Scientist: This site on an SRPBCC domain-containing protein sets greasy leucines and phenylalanines beside lysines, arginines and an exposed loop. How does a helical minibinder cover the oily part while satisfying the polar groups around it?

The target is: MKELHTEIEISASPEKVWKILTDFERYEQWNPFIHKIIGEAKEGSRIEIHIETPRGKRRKYEPTVTKVEHGRELRWLGKSSLPGILNGEHIFTIEQLQPGSVRLVHREVFDGLLTSFFGKSLDTDVKEGFEEMNKALKERAERT

The starting binder is: HMSVEEEVEELIKELDELMKKIEKEFPGDKEAKDAVQFYRYMIEDGREFLGPEKLKEALKLLLKTAKKFYKKEKAKHQ

Modelled complex:
Amino acid sequence: MKELHTEIEISASPEKVWKILTDFERYEQWNPFIHKIIGEAKEGSRIEIHIETPRGKRRKYEPTVTKVEHGRELRWLGKSSLPGILNGEHIFTIEQLQPGSVRLVHREVFDGLLTSFFGKSLDTDVKEGFEEMNKALKERAERT
Amino acid sequence: HMSVEEEVEELIKELDELMKKIEKEFPGDKEAKDAVQFYRYMIEDGREFLGPEKLKEALKLLLKTAKKFYKKEKAKHQ
Repeated sequence: MKELHTEIEISASPEKVWKILTDFERYEQWNPFIHKIIGEAKEGSRIEIHIETPRGKRRKYEPTVTKVEHGRELRWLGKSSLPGILNGEHIFTIEQLQPGSVRLVHREVFDGLLTSFFGKSLDTDVKEGFEEMNKALKERAERT
Repeated sequence: HMSVEEEVEELIKELDELMKKIEKEFPGDKEAKDAVQFYRYMIEDGREFLGPEKLKEALKLLLKTAKKFYKKEKAKHQ
């Protein structure tokens, strides 16, 4: 098991951050890592995610939304077609710090036989992509 | 006598041939299409991020699992 873990403090309400995070149709406008999401932020929905890593790799994934807890947590899970090979659960958690500020915890948990071979690419390219997304979300949420 | 690099290229060739076989034999199968895309992403990442010995070991695992996937899909369409 391998986890990518990033955090960022955002001077905005949980509701404002949640709205930006779950408005999949507008990801193209602000998100430098997840360029596009097609589908609904609804538990059980299959969504289509298009990413570009900082090294310029473009990838398409079709995970299933596994948790939508309004204003608090969004999760989706990508499974490979053969069980036990590689799974990735993408997790956004919004933790209230003070009135008008939150901590966004942005993580992905990888599991399966291949995780031991690809830990370096996750720690460099993908983690940087998460950090770029977190910063862009902060900037958008803090605008008036 | 094959170098590690030659073994790597032979494994990649085997994987590519299997991916083409899956595409040809299961052309309307979304799970098969998704699997081929996954394996091709893993080969690309392995070539970029792994040294030749680790890449060889990763490719062996990928090939083993791709063969299992092919058998599963073949049985499903019988």

Colleague: It presents its second and third helices. Every structure and binding effect here is a computational prediction, not a measurement.

Scientist: Take D34I, F38W, E48R and E57R. Binder Asp34 pairs with target Arg46, Phe38 nestles against Ser80, Ile85, Leu86 and Leu114, Glu48 pairs with Arg55 and Lys57, and Glu57 touches Phe117. Does this variant raise, lower or preserve binding?

Colleague: It sharply lowers predicted binding, leaving no reliable docking arrangement. Lost salt bridges or crowding could be responsible.

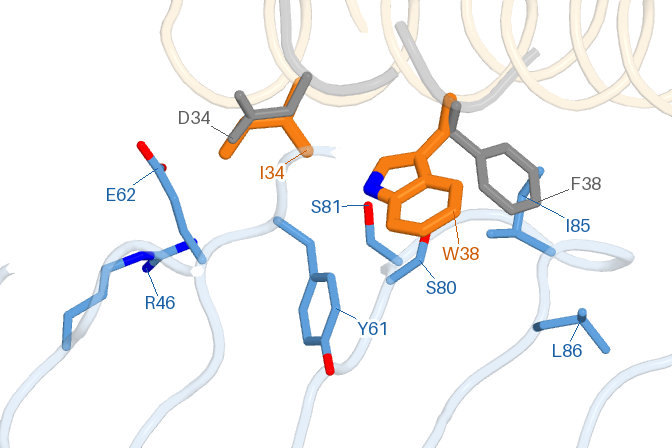
F38W and D34I are shown near target Arg46, Ile85 and Leu86, with old side chains gray, new ones orange and target residues blue. Throughout, dashed lines are the polar contacts of just the one model drawn; the text follows the consensus of the predictions, so the two can differ.

Scientist: Your verdict on A35T, M42L, E44D and F49S? Binder Ala35 grazes target Ser81, Met42 meets Leu114 and Phe118, Glu44 pairs with Arg59, and Phe49 touches Ser121.

Colleague: A large predicted hindrance. The binder's placement is uncertain, so contacts cannot identify a cause.

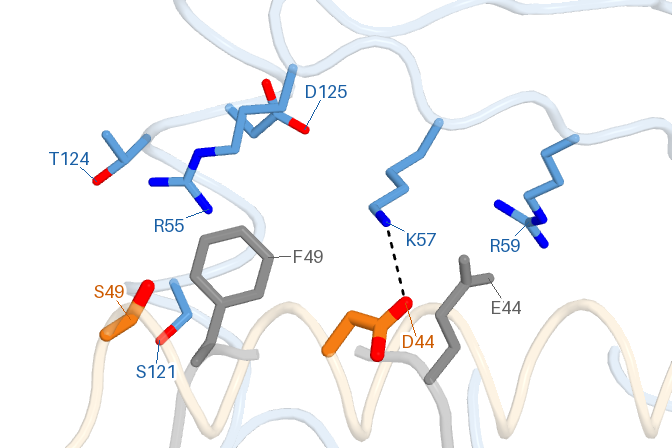
F49S and E44D appear with target Arg59 and Ser121.

Scientist: Evaluate F38L with E44Y, changing the binder's ring beside target Ile85 and its partner for target Arg59.

Colleague: Computed affinity decreases greatly, again without a dependable complex. Losing either the ring or the charge may matter.

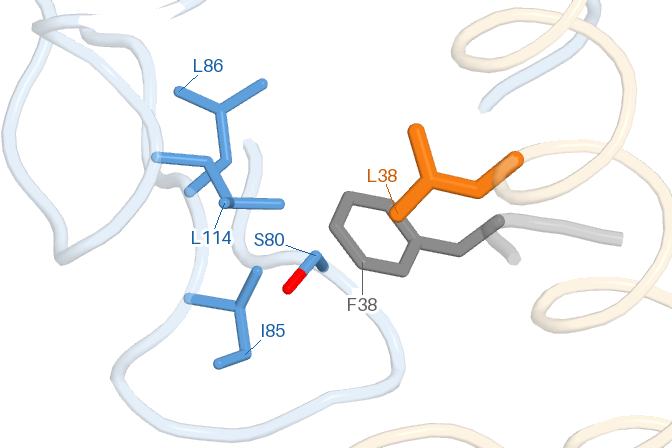
F38L appears with target Ser80, Ile85, Leu86 and Leu114.

Scientist: What does L62A do to binding? Leu62, on the binder's third helix, rests against target Leu114.

Colleague: Lowers it, by prediction. Ala62 makes no lasting contact, and binder Met42 also loses target Leu114. Alanine is probably too small to support this hydrophobic cluster.

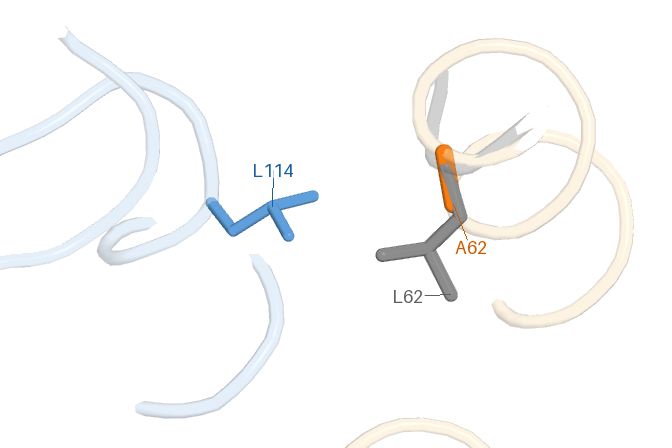
L62A appears beside target Leu114.

Scientist: Is E31A a help, a hindrance or neither? Glu31, on the binder's second helix, only brushes target Ser81.

Colleague: A predicted help, and this becomes the current lead. Ala31's backbone hydrogen-bonds to Ser81, while binder Ala35, Phe49 and Leu61 gain target Leu82, Lys120 and Phe117, respectively. Removing the glutamate may let the helix settle closer.

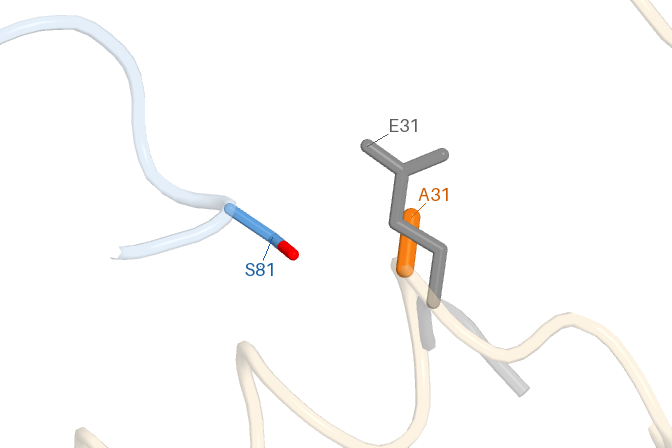
E31A appears beside target Ser81.

Scientist: Evaluate adding F49W and L62I. Binder Phe49 now touches target Lys120 and Ser121, and Leu62 meets Leu114.

Colleague: Modelled affinity increases, and both carry forward. Trp49 keeps those neighbours and reaches target Arg55 and Asp125, while Ile62 retains Leu114. The broader ring plausibly covers more of the polar rim, though neither mutation is tested alone.

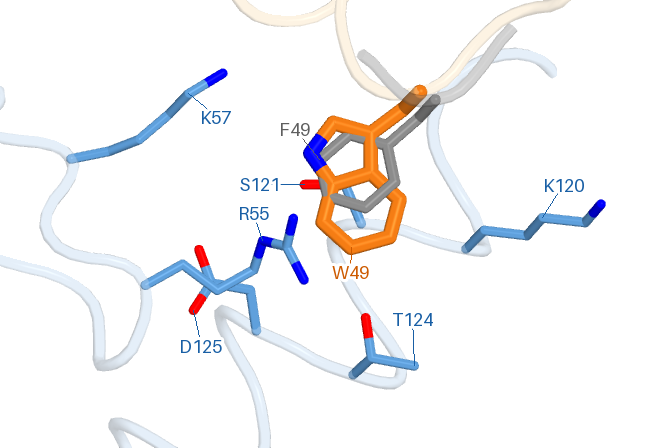
F49W appears with target Arg55, Lys120, Ser121 and Asp125.

Scientist: Do A58M, L61I, T65Q and A66S raise, lower or preserve binding? Along the binder's third helix, Ala58 touches target Phe117, Leu61 meets Leu114 and Phe117, Thr65 meets Ile85, and Ala66 grazes Leu82.

Colleague: They raise predicted binding and join the current lead. Met58 spans target Leu114, Phe117 and Phe118, and Ile61 adds Leu113. Gln65 hydrogen-bonds to target Pro83's backbone while lying against Ile85 and Leu113; Ser66 still only grazes Leu82. Fuller hydrophobic coverage and a satisfied backbone group may both contribute.

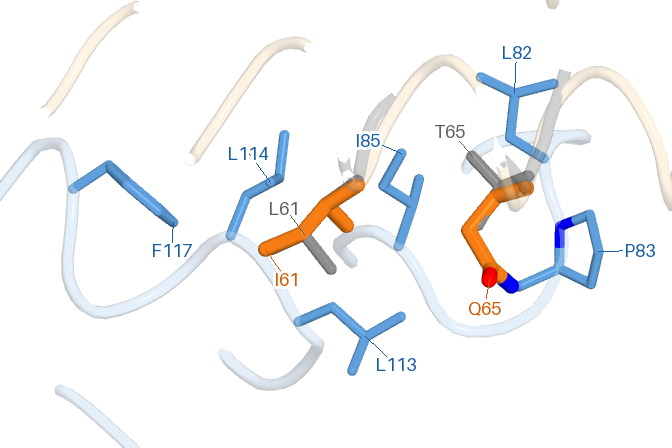
L61I and T65Q appear with target Pro83, Ile85, Leu113 and Leu114.

Scientist: Your verdict on D34H, M58F, I62F and S66F? Binder Asp34 now hydrogen-bonds to target Ser81, Met58 spans that greasy patch, Ile62 meets Ile85 and Leu114, and Ser66 skims Leu82.

Colleague: A major hindrance, as computed. The phenylalanines all find hydrophobic partners, but His34 loses the hydrogen bonds, binder Ala35 and Phe38 lose target Leu82, and Met42 loses Leu114. The added bulk may wedge the second helix away.

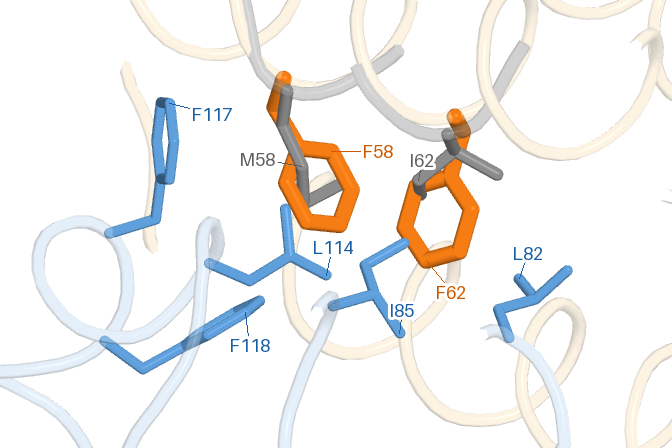
M58F and I62F appear with target Leu82, Ile85, Leu114, Phe117 and Phe118.

Scientist: Evaluate I12V with K54R. Binder Ile12, in the first helix, has no regular target partner; Lys54 leans on target Phe117.

Colleague: No discernible effect on predicted affinity, so the current lead stands. Val12 remains uninvolved, while Arg54 keeps Phe117 and hydrogen-bonds to target Ser116. Those bonds may merely replace bonds to water.

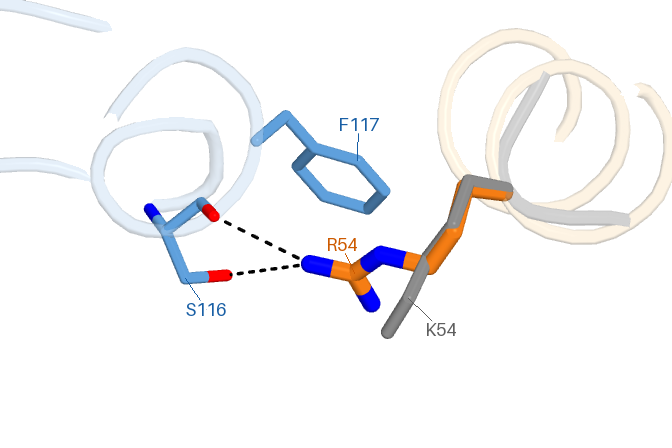
K54R appears with target Ser116 and Phe117.

Scientist: What happens to binding with A31G, F38V, I61L and Q65F? Binder Ala31 and Gln65 hydrogen-bond to the target loop, Phe38 sits between that loop and target Leu114, and Ile61 meets Leu113, Leu114 and Phe117.

Colleague: It is predicted to fall steeply. Val38 loses steady contact, Gly31 and Phe65 lack the hydrogen bonds, and Leu61 drops target Leu113. Phe65 touches target Gly84 and Leu113, but new contacts apparently cannot replace the old fit.

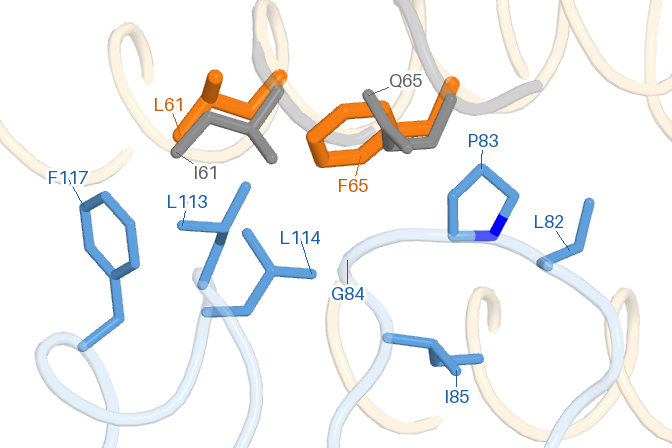
Q65F and I61L appear with target Pro83, Gly84, Leu113 and Phe117.

Scientist: Would M58V with I62Y help or hinder? Both original binder residues touch target Leu114, with Met58 also covering Phe117 and Phe118, and Ile62 covering Ile85.

Colleague: Hinder, according to the prediction. Val58 misses target Phe118, Tyr62 trades Leu114 for Leu82, and binder Phe38 loses part of the loop. Shape seems to matter alongside greasiness.

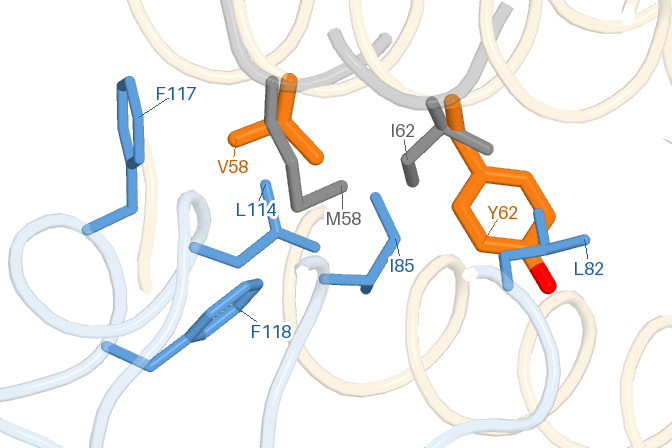
M58V and I62Y appear with target Leu82, Leu114 and Phe118.

Scientist: Evaluate V4A with K64R. Neither binder residue consistently touches the target.

Colleague: Expected affinity is about the same, and neither is kept. Ala4 makes no stable contact and Arg64 only brushes target Leu113, suggesting peripheral positions.

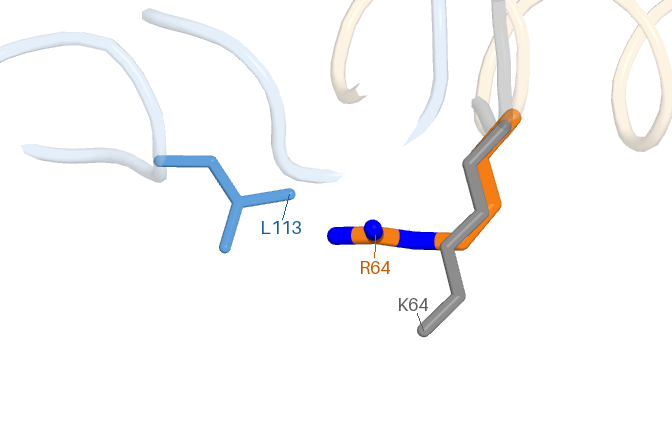
K64R appears beside target Leu113.

Scientist: Do K54Q and Q65D raise, lower or preserve binding? Binder Lys54 touches target Phe117; Gln65 reaches Pro83's backbone, Ile85 and Leu113.

Colleague: They lower modelled binding. Gln54 hardly reaches Phe117. Asp65 loses Pro83 and Leu113 and hydrogen-bonds to target Ser81, which loses its bond to binder Ala31. The shorter acid may rearrange the loop contacts unfavorably.

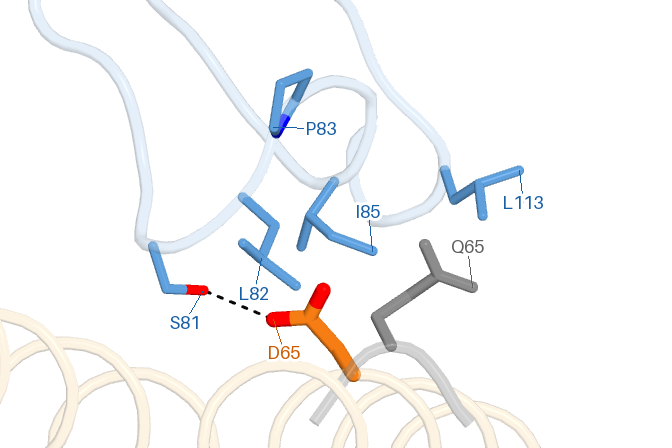
Q65D appears with target Ser81, Pro83 and Leu113.

Scientist: Your verdict on Y41N, G46F, W49T and E57K? Binder Tyr41 lies against target Arg59 and Tyr61 and hydrogen-bonds to Lys60's backbone. Binder Gly46 skims target Phe118, Trp49 covers the rim, and Glu57 touches Phe117.

Colleague: A predicted hindrance. Asn41 retains only Arg59 and Thr49 loses the rim, although Phe46 meets Phe118 and Lys57 keeps Phe117. Losing the original aromatics probably outweighs the new one.

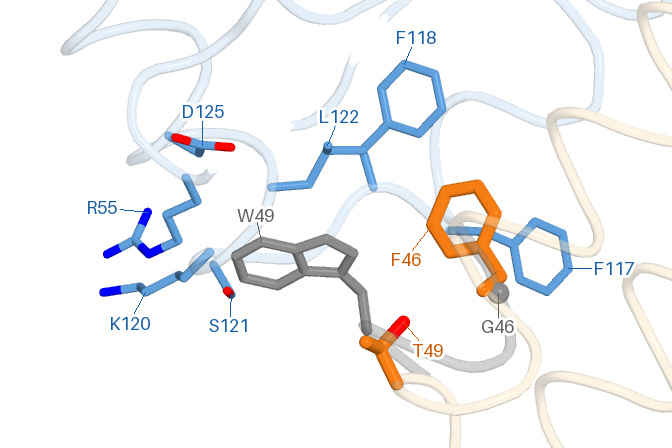
W49T and G46F appear with target Arg55, Phe118, Lys120 and Ser121.

Scientist: Evaluate E44L with K54E. Binder Glu44 forms a salt bridge with target Arg59, and Lys54 rests on Phe117.

Colleague: No clear change in computed affinity, so the current lead stays. Leu44 lies against Arg59 and Glu54 against Phe117. The salt bridge appears replaceable here.

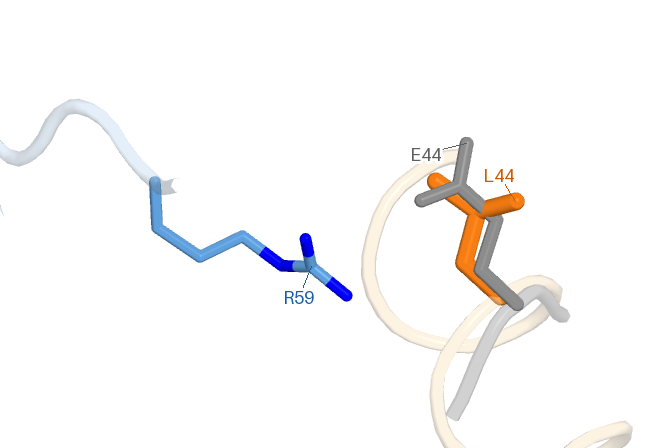
E44L appears beside target Arg59.

Scientist: What does M58G do to binding? Binder Met58 covers target Leu114, Phe117 and Phe118.

Colleague: Lowers it, in the prediction. Gly58 scarcely reaches Leu114 and Phe117, binder Phe38 loses target Leu82, and Ile62 loses Ile85. Glycine likely leaves a cavity and may loosen the helix.

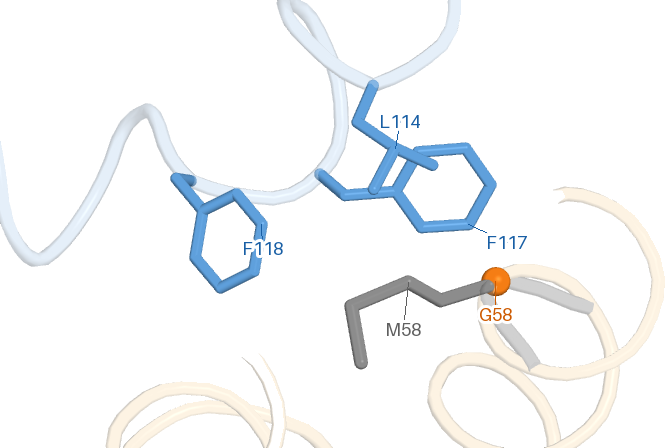
M58G appears with target Leu114, Phe117 and Phe118.

Scientist: Which design comes out best overall?

Colleague: The one carrying E31A, F49W, A58M, L61I, L62I, T65Q and A66S. Its interface is confidently modelled, and its predicted binding is far better than the starting binder's.

Its sequence is: HMSVEEEVEELIKELDELMKKIEKEFPGDKAAKDAVQFYRYMIEDGREWLGPEKLKEMLKIILKQSKKFYKKEKAKHQ

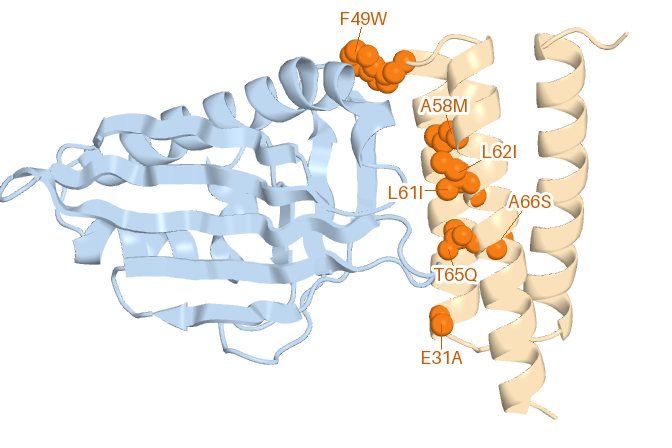
The final complex shows the target in pale blue and the binder in pale orange, with side chains changed from the start as orange spheres.

Scientist: So what does this target want?

Colleague: The predictions favor a closely fitted hydrophobic centre: binder Phe38 against the target loop, with Met42, Met58, Ile61 and Ile62 around target Leu114. Single mutations support keeping substantial side chains at binder positions 58 and 62, and alanine over glutamate at 31.

The other preferences rest on contacts and combined mutations. They favor hydrogen bonds to the loop from binder Asp34 and Gln65, and broad aromatics, Tyr41 and Trp49, along the polar rim. Binder Asp45 and Glu48 supply acids for the target's basic residues, while positions 44 and 54 look more tolerant.

The predictions argue against hollowing out the centre, crowding it with extra rings, or gaining new contacts at the expense of the loop's existing ones. Every variant replacing binder Phe38 fares far worse in predicted binding, though always alongside other mutations.